# Shaping a nanobody against a DUF559 protein

Our target is a DUF559 domain-containing protein from Dysgonomonas, and the sequence we use may cover just one domain.

Target sequence: MKLSGNIERKVLYSELHKKLKEVDRFTMPEVPFSHFLPTKRKFRADFLMPVLKIIIEVNGGQFTGGRHTRGGDGYENDLVKINLAQIHGYKVLQFTYQMLKRGEHLKVLQMINNTTSSCVKL

Starting nanobody: EVQLVESGGGLVQPGGSLRLSCAASGRTFSDYFMAWFRQAPGQEREFVAGITPRGGVTLYADSVRGRFTNSRDNSKNTLYLQMNSLRAEDTAVYYCAAPSRTAGGGYSSQGGYTYWGQGTLVTVSS

A model of the two together, with the target as the first chain:
């Protein structure tokens, strides 16, 4: 039995959360930017890895009418969000759900973990 | 094991300021993510502020953002909470907290923390 697209995405998102916590155990999903940046913008991070200062964004919707079809502003709002995070010293890593299915995030997390294991105690 | 002792609570008028301190002893303070929680009568403990081991990231509950400042001095093993523009709803016992190495909760949940101080009472009343 094939999972529906919505259910599969929820599973991939949950598995990503577990993998991120292996690298930074204080990782939390759905964190408002206002909690950790001096902004009144209503942005939220899909995941915040606060010890490492990394934001993870999962960009869905390429196959189901993505942001460029929802009135034109979604893509530019994502750019504003990313720029805001980066000027405040956060690294922003982005994955699509297809990348998560292929495990592309695991290679990235392994590289982060190897670097932080030698330099940062969590 | 780490031992935590809060101080600096008291009675203050609305709009006033207080600075809370949390003295830490035991294991290396600089390795800990540290948090402040507060508990009003009849309420659950709620997250107020968090700060990463080296102080590079601070996190605040929306109710205190812009009014409270969480900071740490690792040379003195001390966590601080500067509270400005205090309101009646800030009245609570304030706790500092630290996780164990094995704690599995997130930064904003009391279940993510193993070590707690005894608390210091802040009363904001006209």
């Amino acid at each position: 039995m094939k999972l529906s697209g919505n259910i599969e995405r929820k599973v991939l998102y949950s598995e990503l959360h577990k993998k991120l916590k292996e690298v930074d155990r204080f990782t939390m999903p759905e964190v408002p930017f206002s909690h950790f940046l001096p902004t009144k913008r209503k942005f939220r991070a899909d995941f915040l890895m606060p010890v490492l200062k990394i934001i993870i964004e999962v960009n869905g919707g390429q196959f189901t009418g993505g942001r460029h079809t929802r009135g034109g502003d979604g893509y530019e709002n994502d750019l504003v969000k990313i720029n805001l995070a980066q000027i405040h010293g956060y690294k922003v890593l982005q994955f699509t759900y297809q990348m998560l299915k292929r495990g592309e995030h695991l290679k990235v997390l392994q590289m982060i973990n190897n670097t932080t294991s030698s330099c940062v105690k969590l | 094991e780490v031992q935590l002792v809060e101080s600096g609570g008291g009675l203050v008028q609305p709009g006033g300021s207080l600075r809370l301190s949390c003295a830490a002893s035991g294991r290396t303070f600089s390795d800990y993510f540290m948090a402040w929680f507060r508990q009003a009568p009849g309420q659950e403990r709620e997250f107020v502020a968090g700060i990463t081991p080296r102080g590079g990231v601070t996190l605040y509950a929306d109710s205190v953002r812009g009014r409270f400042t969480n900071s740490r001095d690792n040379s003195k093993n001390t966590l601080y909470l500067q509270m400005n523009s205090l309101r009646a709803e800030d009245t609570a016992v304030y706790y500092c907290a630290a996780p164990s190495r094995t704690a599995g909760g997130g930064y904003s949940s009391q279940g993510g923390y193993t070590y707690w101080g005894q608390g210091t009472l802040v009363t904001v009343s006209s």

The site we will look at includes the target's loop residues R25, F26 and M28, a helical stretch from S34 to F36, and a patch around P50, K53 and Y90. Numbering runs sequentially along each chain, not by an antibody scheme. All the structures and binding effects here are computed, and only experiments could confirm them.

Every substitution is in the nanobody, and each trial is compared with the parent sequence, the best design up to that point.

## Across the three CDR loops

We begin with A103->P/G105->S in CDR3. The starting nanobody has no reliably modelled position on the target, so neither residue has known partners. The pair is predicted to impair binding. The variant's placement is just as uncertain, and contacts cannot tell us why it fares worse.

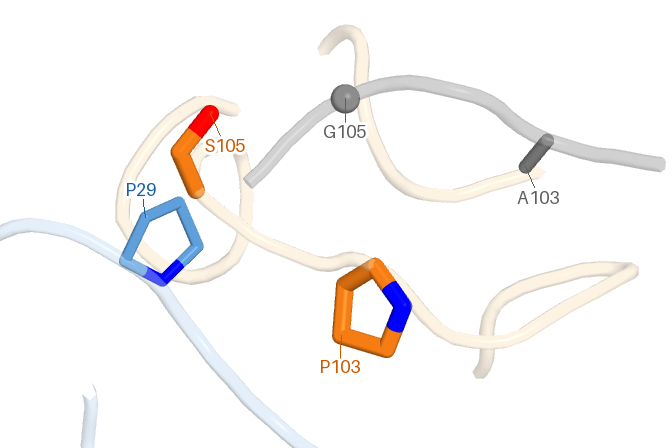
A103->P/G105->S near target P29, with old side chains in gray, new ones in orange and target residues in blue. The close-ups each come from a single predicted structure, whose polar contacts are dashed; the text goes by what most predictions agree on, which may be fewer bonds.

Trial 2 moves to CDR2 with V57->E/T58->M, again with no established contacts. This too is predicted to impair binding. It adds a charge and a longer side chain, but without a dependable complex we can blame neither.

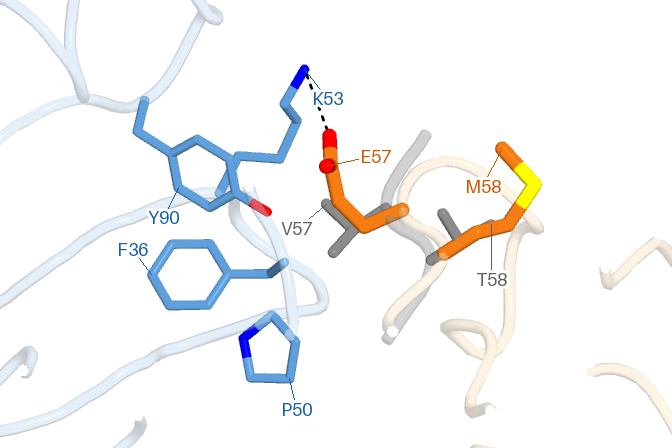
V57->E/T58->M with target F36, P50, K53 and Y90.

Trial 3, R101->D/Y107->M, reverses a charge and removes an aromatic ring at two CDR3 positions whose partners are unknown. It is predicted to impair binding. The nanobody still has no settled position, which leaves the cause open.

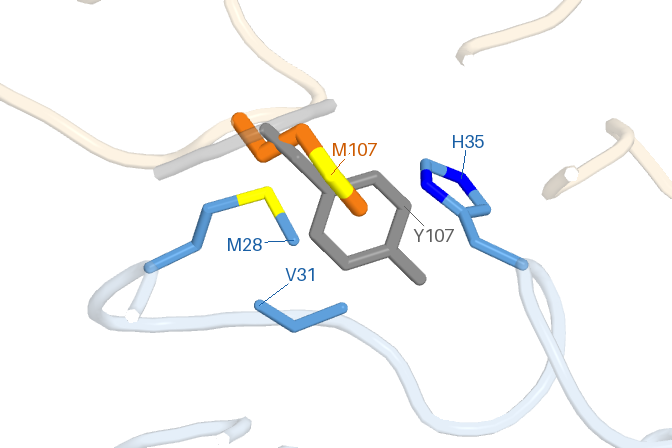
Y107->M with target M28, V31 and H35.

Trial 4 is D31->E/A103->G, lengthening an acid in CDR1 and trimming a methyl group from CDR3, neither with defined contacts. The pair is predicted to improve binding and becomes the parent sequence. Now we have an interface to read: the backbone of E31 hydrogen-bonds to target R25, and G103 grazes the same arginine. Glycine may let the loop bend more easily, though the two effects cannot be separated.

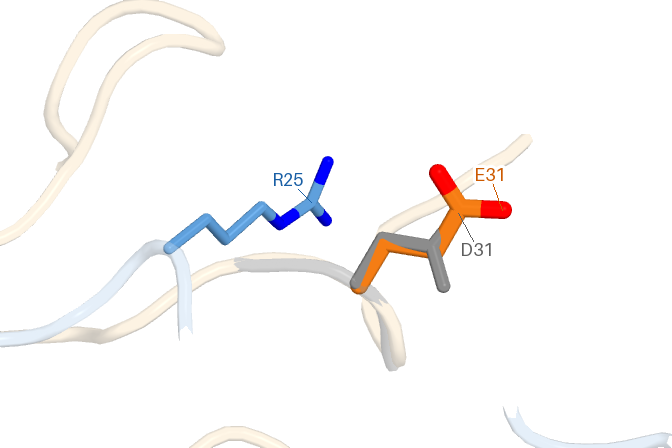
D31->E beside target R25.

## Loop contacts from target R25 to K53

In trial 5, S100->Y/T102->L enlarges two CDR3 residues. S100 has no consistent partner, and T102 only brushes target R25. Predicted binding is essentially unchanged, so we keep the parent sequence. L102 rests against target F26 and M28, and its backbone hydrogen-bonds to target K21, while Y100 finds no lasting contact. New contacts alone evidently do not guarantee a gain.

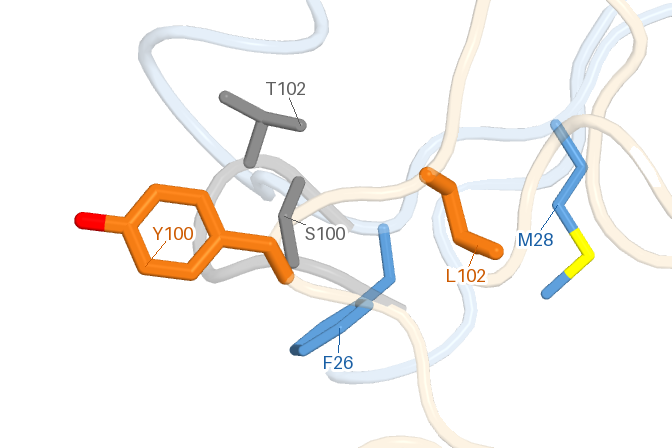
S100->Y/T102->L with target F26 and M28.

Next comes V57->Y/G104->W. V57 sits against target P50 and K53, while G104 makes no regular contact. These substitutions are predicted to impair binding severely, and the complex loses its defined arrangement. Either large ring might crowd the interface, or CDR3 might need glycine's flexibility.

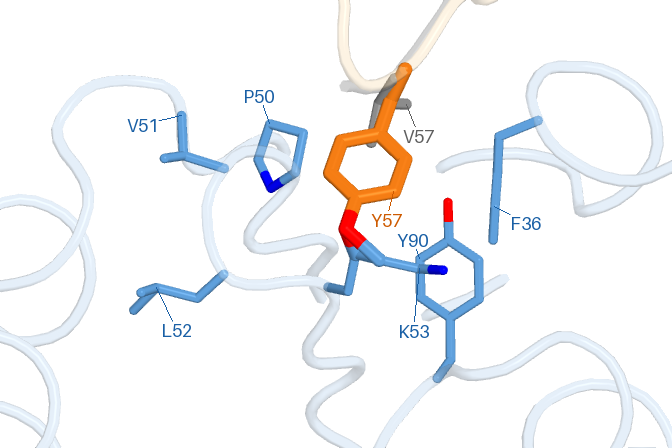
V57->Y with target F36, P50, V51, L52, K53 and Y90.

Trial 7 makes one substitution, P53->S, at a CDR2 proline lying against target F26. This alone is predicted to impair binding greatly, and the nanobody can no longer be placed reliably. Proline offers a compact nonpolar ring and restrains the backbone, so serine probably gives up both fit and loop shape.

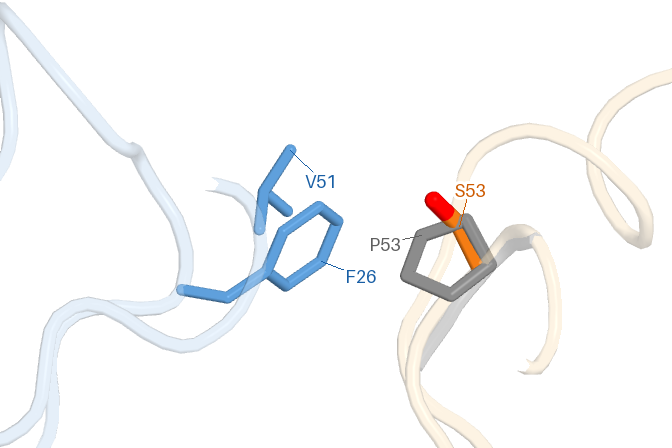
P53->S with target F26 and V51.

Trial 8 is E31->D/G106->S. E31 holds target R25 through its backbone, and G106 has no stable partner. The pair is predicted to leave binding about the same and is not carried forward. D31 keeps the hydrogen bond, as we would expect of a backbone contact. S106 stays unengaged, and the binder's framework R65 now meets target S34. The acid's length seems to matter little here, hinting that G103 contributed to the earlier gain.

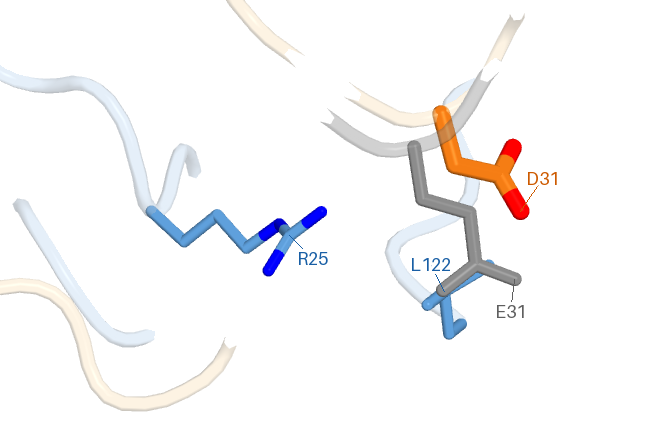
E31->D with target R25 and L122.

## Around target R25, F26 and M28

Trial 9, P99->S/S100->Y, alters neighboring CDR3 residues, neither in steady contact with the target. It is predicted to improve binding substantially and gives us a new parent sequence. Y100 now lies along target R25 and hydrogen-bonds to it through the backbone, R101 also leans on that arginine, and S99 skims target F26. Binder R65 contacts target S34 and shifts its hydrogen bond from the backbone of target L37 to that of T39.

Remember that Y100 found no partner in trial 5, with proline beside it. Removing that proline may free the loop to reach the target, although no variant tests this alone.

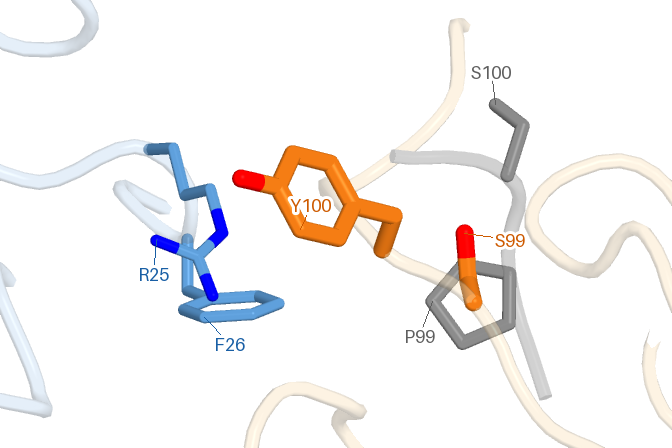
P99->S/S100->Y with target R25 and F26.

Trial 10, Y100->K/R101->Y, replaces both of those side chains lying against target R25. Predicted binding hardly moves, and the parent sequence stays. K100 keeps the backbone hydrogen bond but loses the packing, Y101 only skirts target R25 and F26, and binder T102 loses a backbone bond to R25. Tyrosine at 100 therefore seems replaceable, at least in this pairing.

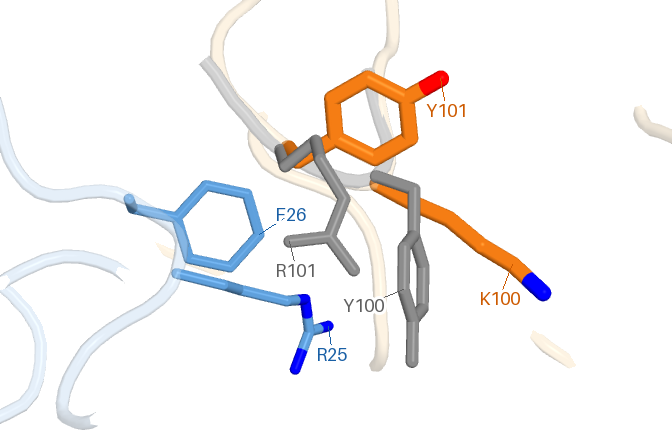
Y100->K/R101->Y with target R25 and F26.

With P53->L, trial 11 returns to the proline against target F26. The substitution is predicted to impair binding sharply. L53 holds no lasting contact, and binder V57 comes away from target K53 and Y90, despite a new salt bridge between binder E31 and target R25. Being nonpolar is apparently not enough: proline's shape probably helps position CDR2.

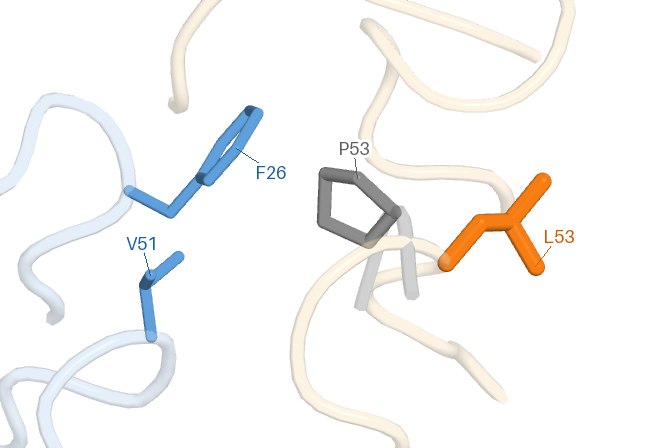
P53->L with target F26 and V51.

Trial 12 is T102->L alone. In this parent sequence, T102 touches target F26 and M28 and hydrogen-bonds with target K21, R25 and T27. The substitution is predicted to improve binding, and we carry it forward. L102 keeps the F26 and M28 contacts but none of those hydrogen bonds, and binder Y107 loses its packing against target H35. The contacts alone do not explain the gain, but leucine plausibly suits two nonpolar neighbors better than threonine does. The same substitution brought no net gain in trial 5, so its surroundings seem to matter.

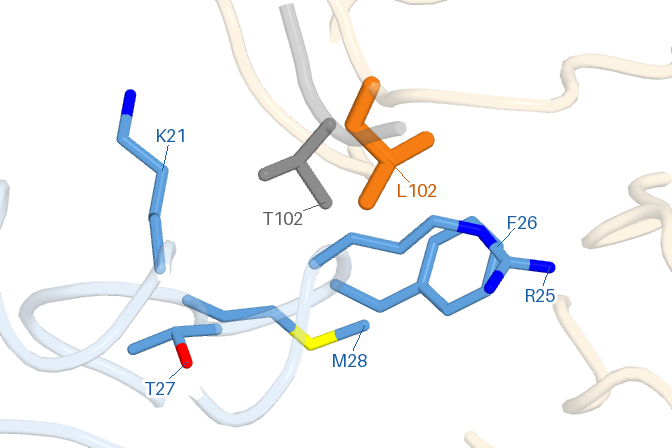
T102->L with target K21, R25, F26, T27 and M28.

## Toward target H35, F36 and P50

Trial 13 is L59->F/Y100->F. L59, in CDR2, nestles against target M28, H35 and F36, while Y100 engages target R25. The pair is predicted to impair binding heavily. F100 preserves tyrosine's contacts, but F59 leaves target H35 and reaches L48 and P50. Binder F33 and L102 both lose target M28, and binder V57 loses target P50. The ring at 59 is the likelier cause, perhaps wedging its neighbors away, though it is not tested alone.

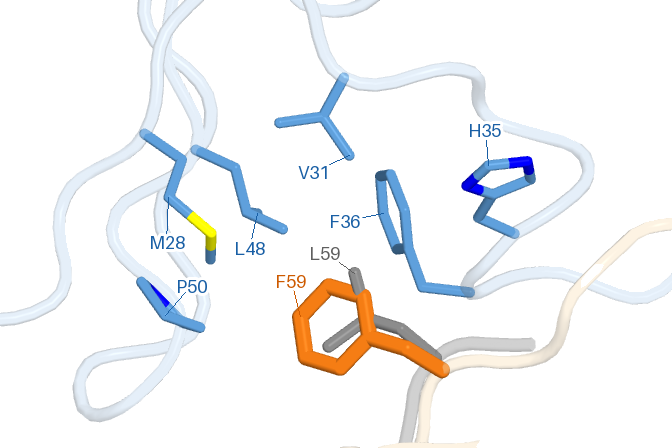
L59->F with target M28, V31, H35, F36, L48 and P50.

In trial 14 we have E31->D/V57->K. E31 has a backbone hydrogen bond and a salt bridge to target R25, and V57 fits against target P50, K53 and Y90. The pair is predicted to impair binding markedly, leaving no well-defined complex. Aspartate was tolerated at 31 earlier, so suspicion falls on lysine. With the glutamate and tyrosine variants in mind, we might infer that 57 prefers a small nonpolar residue, though each came with a second substitution.

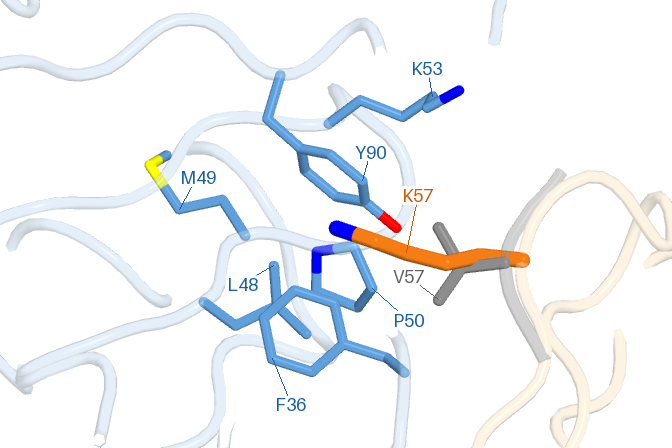
V57->K with target F36, L48, M49, P50, K53 and Y90.

Trial 15 is Y100->E/Y107->W. Y100 lies along target R25, while Y107 covers target M28 and V31 and hydrogen-bonds to target H35. Together they are predicted to impair binding strongly, and the nanobody's placement becomes uncertain. Tryptophan is bulkier and lacks tyrosine's hydroxyl, which may spoil the fit. Glutamate could also be responsible, however attractive an acid beside an arginine looks.

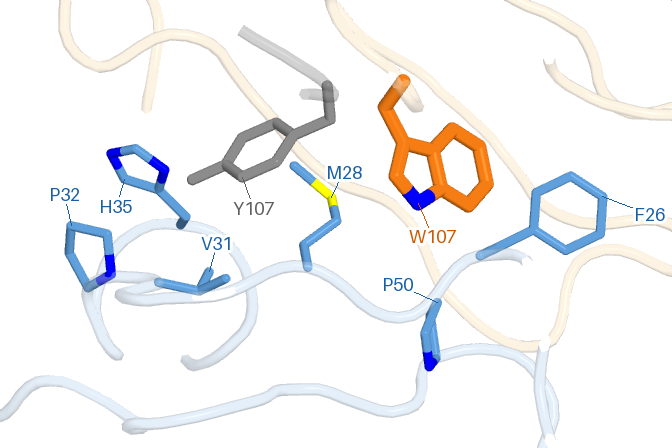
Y107->W with target F26, M28, V31, P32, H35 and P50.

Trial 16, P53->W/L59->T, replaces the proline against target F26 and the leucine against target M28, H35 and F36. It is predicted to impair binding by a wide margin, again without a dependable complex. Losing the proline could be sufficient, judging by the single substitutions, and the shorter, polar threonine may also leave leucine's space underfilled.

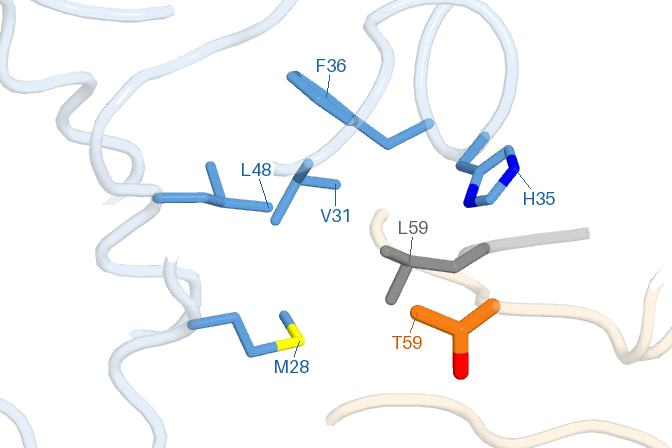
L59->T with target M28, V31, H35, F36 and L48.

## The interface as a whole

The best design comes from trial 12 and carries D31->E/P99->S/S100->Y/T102->L/A103->G. It is predicted to improve binding greatly over the start, with a confidently modelled interface.

Final nanobody: EVQLVESGGGLVQPGGSLRLSCAASGRTFSEYFMAWFRQAPGQEREFVAGITPRGGVTLYADSVRGRFTNSRDNSKNTLYLQMNSLRAEDTAVYYCAASYRLGGGGYSSQGGYTYWGQGTLVTVSS

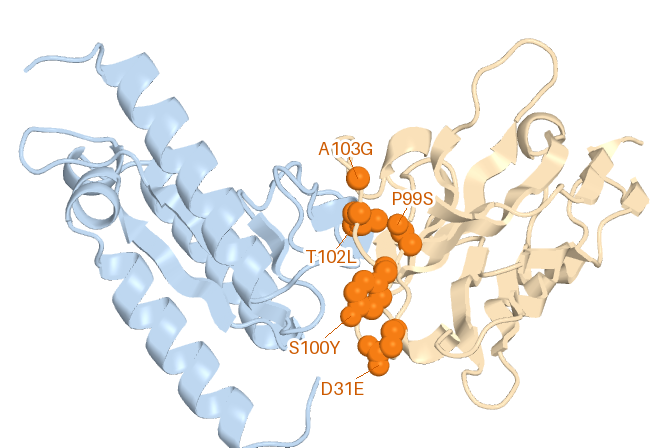
The final complex, with the target pale blue, the binder pale orange and side chains that differ from the start as orange spheres.

So what does this target want? The predictions favor nonpolar side chains of the right size around its F26, M28 and F36, supplied by binder F33, P53, L59 and L102. The clearest evidence is for proline at 53 and leucine at 102. They also favor compact V57 beside target P50, K53 and Y90, and Y107, whose ring meets target M28 and V31 while it hydrogen-bonds to H35.

At target R25, the predictions favor an acid at binder 31 and a CDR3 that brings the backbone at 100 within reach, with some freedom of side chain at 100 and 101. Serine at 99 and glycine at 103 may permit that shape. Binder T52 and framework Y60, D62 and R65 complete the interface but were never varied.

Above all, the predictions argue against replacing binder P53. Less firmly, since these substitutions came in pairs, they argue against charge or bulk at 57, a larger or more polar residue at 59, and tryptophan at 104 or 107.